Binder mutations against an Enterococcus acetyltransferase

The target is ribosomal protein S18-alanine N-acetyltransferase from Enterococcus: MIRKIDEKNTVSKIQFLEEQIIQIYQKMNQAFTHGAPWTLEQFMADLNSTATNYLFLEVQAKLVGFVSYRQILDEIEIDEVLIFKEYQHQGFGYQLMQKFLQEAFEKQGQTIFLEVRQSNLPAIHLYEKCGFKQIAKRKNYYQHPVEDAWIYQYQRED

The starting design is a 90-residue minibinder: MSEEEKEFVKELVKKIKKLKGLIIGNVVYKDKKGRHESIKIYLKKENFEKLLPEIKELFELAKRENRKAWVEPLDGDVVLVEVRLTKIEQ

Structure prediction before any mutation:
């Protein structure tokens, strides 16, 4: 399911035309140092999946980034957190994550997990600022270069 | 995933959550290389031992569906149980 949330916390469903999906994919490709980890076909398939949820952040009528995640019962795993390159370093990552946490708990979420490269300090600082805690490491999980994954958990405190 | 597999995973997640002092990760995961979905379960070692019958049944389901499944000990007295939902390519 694909939704957006704006600065007024208005949530609405989105359906993208193929041309719009291509434009989003190009922005993803620019946001990753080594390009998008998926082909366009794989990304389109994930957007249409009933198992994957997408929440886009909208600011001044523009999509600035998204979080993708899967949920079974009250357990959530974040697949991707992305701010498009032109909107990076402006606090939108924190804004997206706060709105995502609000939406997840309105949908009966209790626990959220993610994996991150140990060297991705900006992402780690964002997650820790949001209240995620490191629970484990997977040695040499990432390749090119070889690097540990750090496993983070957010636990609802109430 | 088949509906049978989804229901088995949901019941397993419920059992994991009832175990005190548990670090639980139990999710469908998408590999950033874009070709694999996985079930990832992070358990404290003691809870892995308590859930061995359920983990065995999960692996039998994975075998029937031609899926890769494994156990990976991690630091912090944590064990990862992972089942790749993408079928093994031949």
């Amino acid at each position: 399911m694909i939704r957006k949330i704006d600065e007024k916390n208005t949530v609405s469903k989105i359906q993208f035309l193929e041309e719009q999906i291509i434009q989003i994919y190009q922005k993803m490709n620019q946001a990753f140092t080594h390009g998008a980890p998926w082909t366009l076909e794989q990304f389109m398939a994930d957007l249409n999946s009933t198992a994957t949820n997408y929440l886009f952040l909208e600011v001044q009528a523009k999509l600035v980034g998204f979080v993708s995640y899967r949920q079974i019962l009250d357990e959530i795993e974040i697949d991707e957190v992305l701010i498009f390159k032109e909107y990076q370093h402006q606090g939108f990552g924190y804004q997206l994550m706060q709105k995502f946490l609000q939406e997840a708990f309105e949908k009966q979420g209790q626990t959220i997990f993610l994996e991150v490269r140990q060297s991705n300090l900006p992402a780690i600082h964002l997650y820790e600022k949001c209240g995620f805690k490191q629970i484990a490491k997977r040695k040499n999980y990432y390749q090119h270069p070889v690097e540990d994954a750090w496993i983070y958990q957010y636990q609802r405190e109430d | 995933m088949s509906e049978e597999e989804k229901e088995f995973v949901k019941e397993l997640v419920k059992k994991i959550k009832k175990l005190k002092g548990l670090i639980i990760g139990n999710v469908v995961y998408k590999d950033k290389k874009g070709r694999h979905e996985s079930i990832k379960i992070y358990l404290k070692k003691e809870n892995f031992e308590k859930l061995l019958p359920e983990i065995k049944e999960l692996f039998e389901l994975a075998k029937r569906e031609n899926r890769k499944a494994w156990v990976e000990p991690l630091d912090g007295d944590v064990v990862l149980v992972e089942v790749r939902l993408t079928k093994i390519e031949q």

The site lies mostly on the target's strands and loops, mixing acidic Glu77 and Glu115, basic Arg70 and Arg138, and hydrophobic Ile72, Phe113 and Ile151. The binder faces it with four strands, nearby loops and its first helix. All structures, and all judgments of whether binding rises, falls or holds, are computed rather than measured. Each round mutates the incumbent, the best design so far, and is compared with it.

Problem 1. Binder Val13, in the first helix, grazes target Leu73 and Glu75. What does V13M do?

Solution. Predicted binding is about the same, so valine stays. Methionine packs against target Leu73, while elsewhere one salt bridge forms and another breaks. These small changes may cancel.

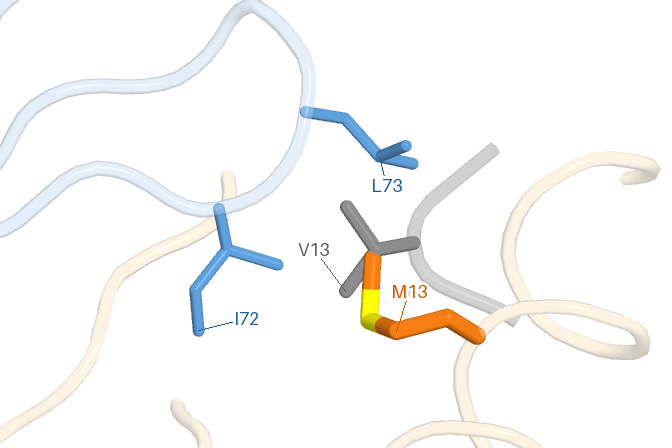
V13M near target Ile72 and Leu73, with the old binder laid onto the new pose, the old side chain gray, the new one orange and target residues blue. In every panel, a dashed line is a polar contact in that particular model; some don't hold up in repeat predictions, and the text doesn't count them.

Problem 2. Binder Glu82, in the fourth strand, forms a salt bridge with target Arg138. How does E82D fare?

Solution. The modelled interaction holds steady, and the incumbent remains. Aspartate makes the same bridge, suggesting that either acid is long enough.

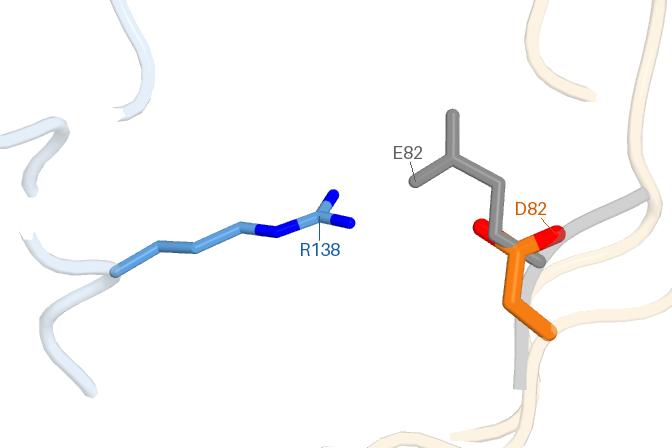
E82D beside target Arg138.

Problem 3. Binder Tyr29, in the first strand, only brushes target Arg70, Asp79 and Tyr141. What follows from Y29H?

Solution. The variant is predicted to bind better and becomes the incumbent. Histidine packs against target Glu77 and hydrogen-bonds to both Glu77 and Tyr141, while binder Val27 gains packing with target Phe113. The smaller ring, able to donate and accept hydrogen bonds, probably suits this polar spot.

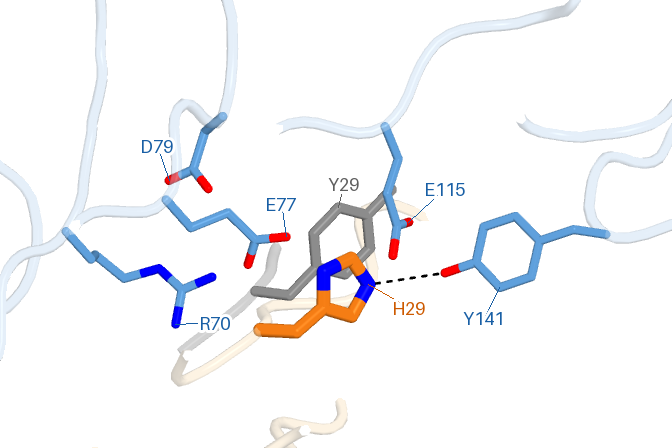
Y29H among target Arg70, Glu77, Asp79 and Tyr141.

Problem 4. Binder Lys32, in a loop, now rests against target Trp38, hydrogen-bonds to the Asp79 backbone and pairs with Glu80. What is the effect of K32M?

Solution. The mutation is computed to be roughly neutral and is not kept. Methionine merely skims target Pro37 and Trp38, so the lysine's contacts appear to contribute little.

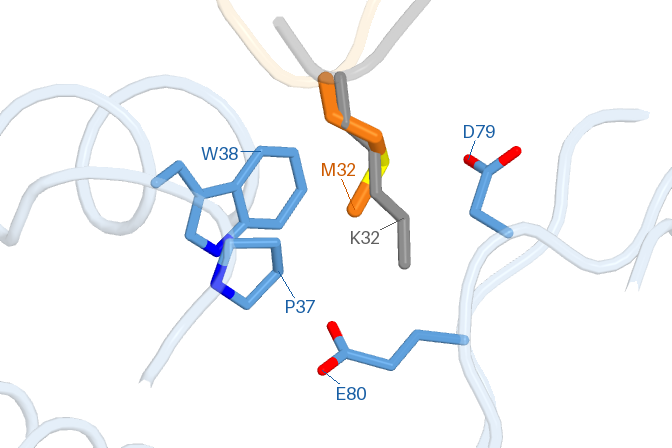
K32M with target Pro37, Trp38, Asp79 and Glu80.

Problem 5. Binder Tyr42, in the second strand, lies against target Phe113 and Ile151. What happens with Y42T?

Solution. It is predicted to bind far worse and is dropped. The model cannot place this variant reliably, so its contacts are unknown. Threonine is plausibly too short to cover the hydrophobic patch under the ring.

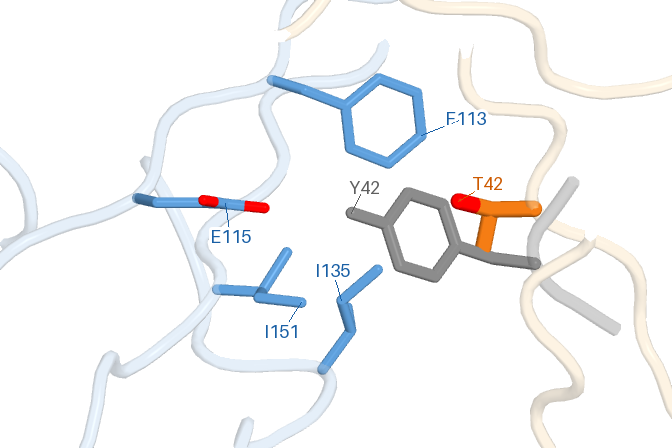
Y42T with target Phe113, Glu115, Ile135 and Ile151.

Problem 6. Binder Val28, in the first strand, touches target Ile72 and makes a backbone hydrogen bond to Arg70. How does V28L compare?

Solution. The modelled interaction gets stronger, making Y29H/V28L the incumbent. Leucine packs against both target Arg70 and Ile72, and its extra reach likely fills the space between them. Binder Asn26 also gains a backbone hydrogen bond to target Glu75, while binder Lys32 loses its contacts.

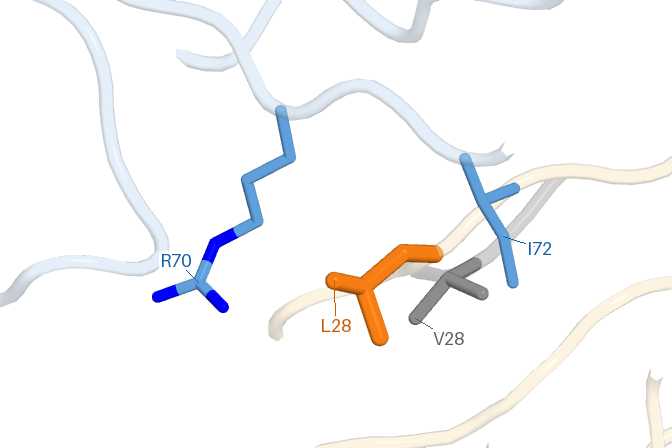
V28L next to target Arg70 and Ile72.

Problem 7. Binder Lys33, in a loop, hydrogen-bonds through its backbone to target Gln42. What does reversing its charge with K33E do?

Solution. Predicted binding hardly moves, and lysine stays. Glutamate makes only glancing contact with target Gln143, so neither the charge nor the former bond seems important.

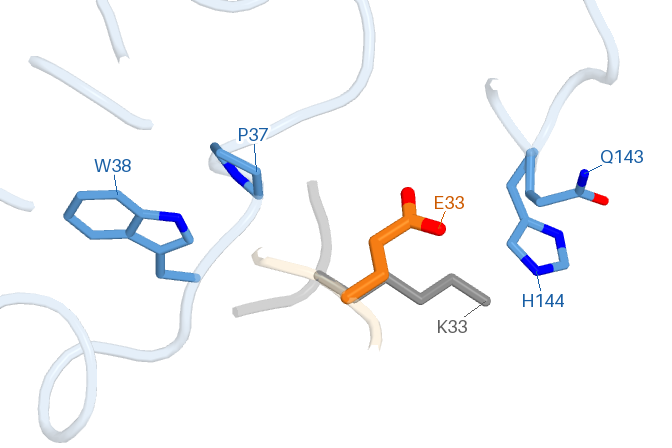
K33E near target Pro37, Trp38, Gln143 and His144.

Problem 8. Binder Lys20, also in a loop, forms a salt bridge with target Asp74. What comes of K20Q?

Solution. Computed binding is essentially unchanged, and the incumbent stands. Glutamine gives up the bridge and just grazes target Leu73 and Glu75. The ion pair may be worth little more than leaving both charges in water.

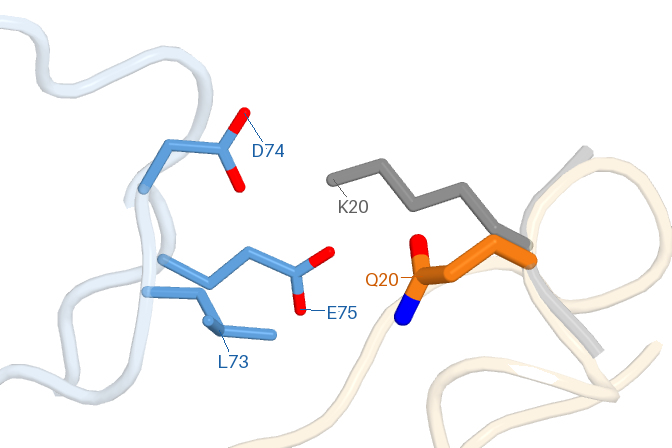
K20Q alongside target Leu73, Asp74 and Glu75.

Problem 9. Binder Leu28 packs against target Arg70 and Ile72. How does L28F fare?

Solution. It is predicted to diminish binding, so leucine stays. Phenylalanine keeps both partners and adds target Ala51, so the contacts alone do not explain the decline. The rigid, bulky ring may fit less comfortably.

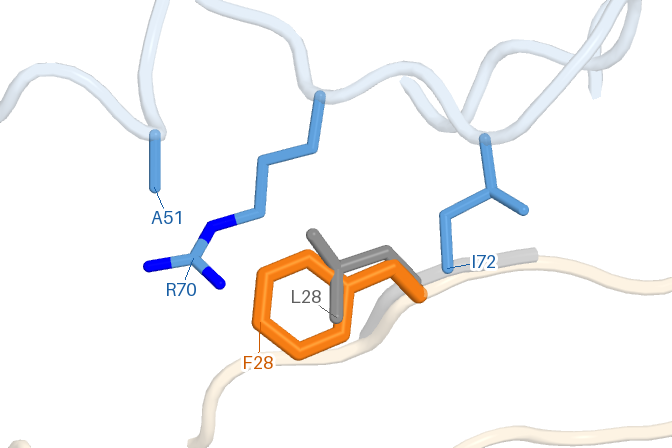
L28F with target Ala51, Arg70 and Ile72.

Problem 10. Binder Gly76, in a loop, scarcely reaches target Ile135. What does G76W do?

Solution. The mutation is computed to be unfavorable and is discarded. Tryptophan spreads over target Gln134, Ile135, Ala136 and Lys137. The loop may depend on backbone angles that only glycine adopts easily, at a cost the added packing cannot repay.

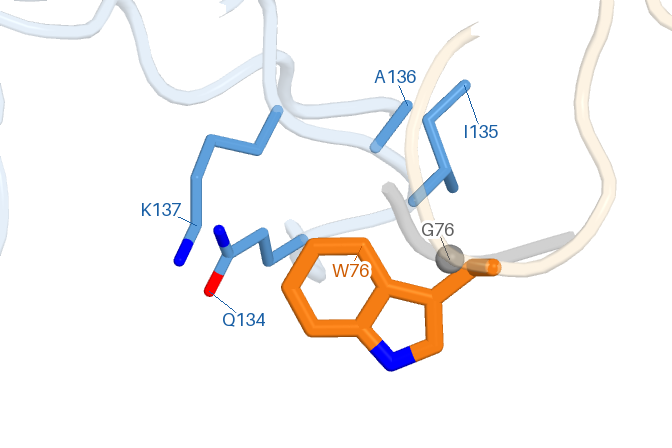
G76W beside target Gln134 through Lys137.

Problem 11. Binder His29 lies against target Glu77 and hydrogen-bonds to it and to Tyr141. What follows from H29F?

Solution. The modelled interaction gets weaker, and histidine is retained. Phenylalanine packs against target Glu77, Glu115 and Tyr141 and bonds through its backbone to Arg70, but loses both histidine hydrogen bonds. Since tyrosine also trails histidine, well-placed polar atoms on a compact ring seem to matter.

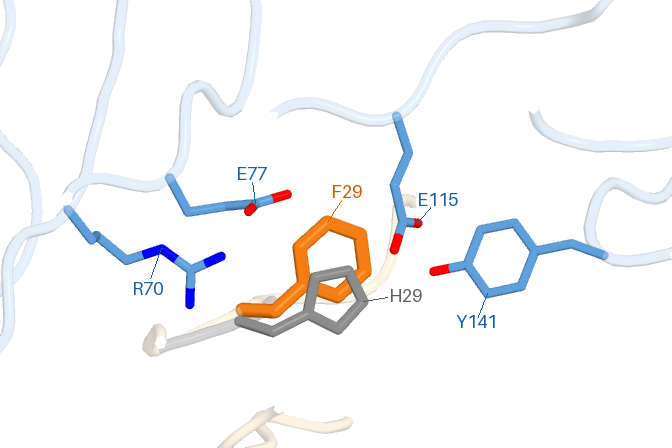
H29F among target Arg70, Glu77, Glu115 and Tyr141.

Problem 12. Binder Lys30, in the first strand, pairs with target Asp46 while lying against the like-charged Arg70. What is the effect of K30E?

Solution. It is predicted to destabilize the complex greatly and is rejected. Glutamate bridges to target Arg70 but sits close to the negative Asp46. Binder Glu37 loses its own bridge to Arg70, and binder Lys33 its bond to target Gln42. The new pair probably just displaces an existing one while adding repulsion from Asp46.

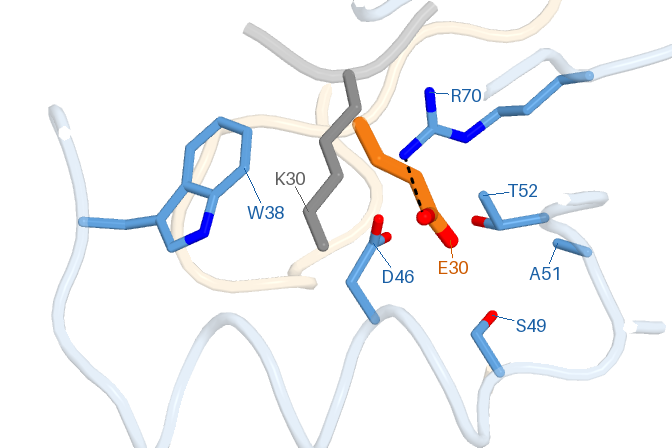
K30E with target Trp38, Asp46 and Arg70.

Problem 13. Binder Leu80, in the fourth strand, rests against target Arg138. What happens with L80R?

Solution. The variant is predicted to bind far worse, so leucine remains. The new arginine still packs against target Arg138, but brings two positive charges together, and binder Glu82 loses its bridge there. That disruption likely outweighs the contacts gained along the binder's first strand.

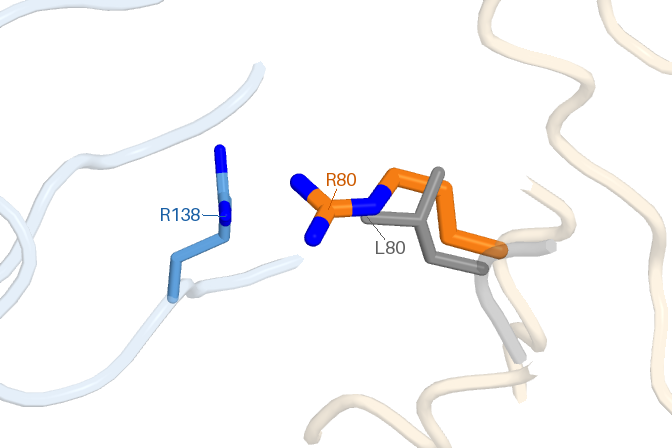
L80R next to target Arg138.

Problem 14. Binder Leu28 contacts target Arg70 and Ile72 from within a strand. How does L28P compare?

Solution. Proline is computed to be unfavorable and is not kept. It retains only target Ile72, and binder Asn26, Val27 and His29 lose their contacts with target Glu75, Phe113 and Tyr141, respectively. With its constrained backbone and no amide hydrogen, proline probably distorts the strand.

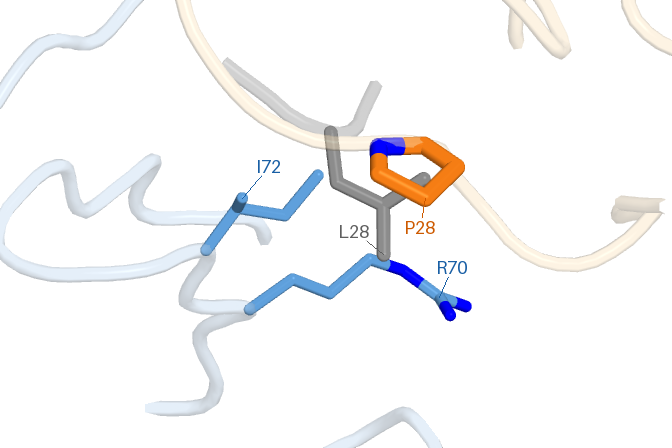
L28P near target Arg70 and Ile72.

Problem 15. Binder Gly34, in a loop, lightly touches target Trp38. What comes of G34I?

Solution. It is predicted to diminish binding, and glycine stays. Isoleucine finds no lasting target partner, so the contacts explain little. A branched side chain may strain the loop.

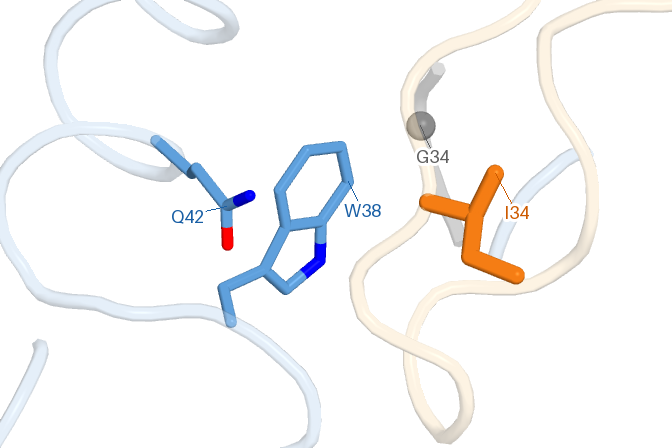
G34I with target Trp38 and Gln42.

Problem 16. Binder Glu72, in the third strand, both packs against and forms a salt bridge with target Arg138. What does E72D do?

Solution. The modelled interaction gets weaker, leaving the incumbent in place. Aspartate keeps the bridge but loses the packing. Unlike at binder position 82, length appears to count here.

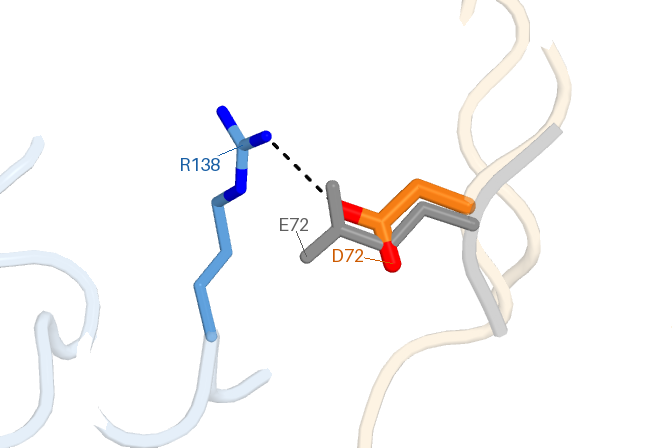
E72D beside target Arg138.

Problem 17. In the incumbent, binder Tyr42 covers target Phe113 and Ile151 and hydrogen-bonds to Glu115. How does Y42V fare?

Solution. It is predicted to destabilize the complex severely and is dropped. Valine reaches only target Phe113, and binder Lys17 loses its packing with target Leu73. Together with Y42T, this suggests that a short side chain, polar or not, cannot span the patch.

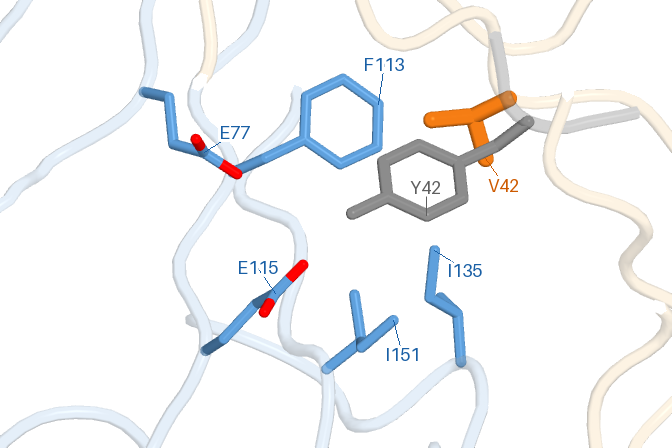
Y42V among target Phe113, Glu115 and Ile151.

Problem 18. Binder Asn26, in the first strand, makes a backbone hydrogen bond to target Glu75. What follows from N26V?

Solution. The mutation is predicted to boost binding and is kept. Valine makes the same backbone bond, so the contacts do not account for the gain. Its stronger preference for strands may steady this part of the binder.

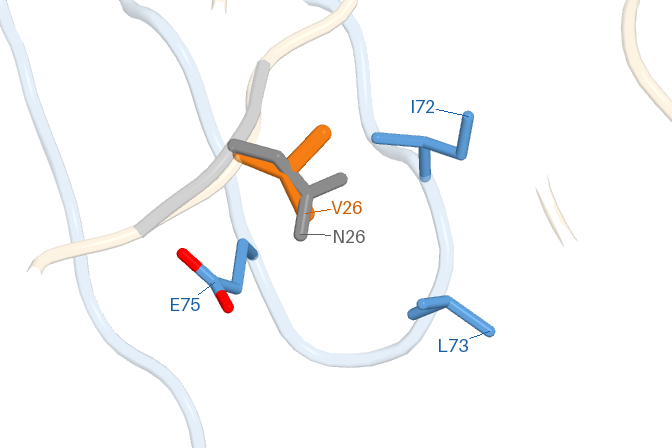
N26V near target Ile72, Leu73 and Glu75.

The best design overall, N26V/V28L/Y29H, has a confidently modelled interface and is predicted to bind far better than the start: MSEEEKEFVKELVKKIKKLKGLIIGVVLHKDKKGRHESIKIYLKKENFEKLLPEIKELFELAKRENRKAWVEPLDGDVVLVEVRLTKIEQ

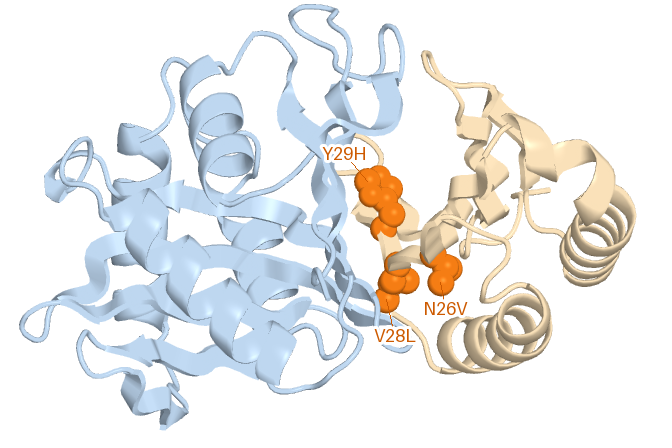
The whole final complex, with the target pale blue, the binder pale orange and the side chains changed by N26V/V28L/Y29H as orange spheres.

Against this target, the predictions favor a binder whose first strand carries strand-forming valine at 26, a medium aliphatic side chain at 28 against target Arg70 and Ile72, and histidine at 29 to hydrogen-bond with target Glu77 and Tyr141. They favor keeping binder Lys30 opposite target Asp46, and binder Tyr42 across target Phe113, Ile151 and Glu115. Around target Arg138, the preferred binder residues are full-length glutamate at 72, uncharged leucine at 80 and either acid at 82. Binder positions 13, 20, 32 and 33 each tolerate the one substitution tried.

The largest predicted losses come from shrinking binder Tyr42, placing an acid at 30 or placing a positive charge at 80. The predictions also argue against phenylalanine at 28 or 29, proline at 28, and bulky replacements for the binder's loop glycines at 34 and 76, even where the larger residue touches more of the target.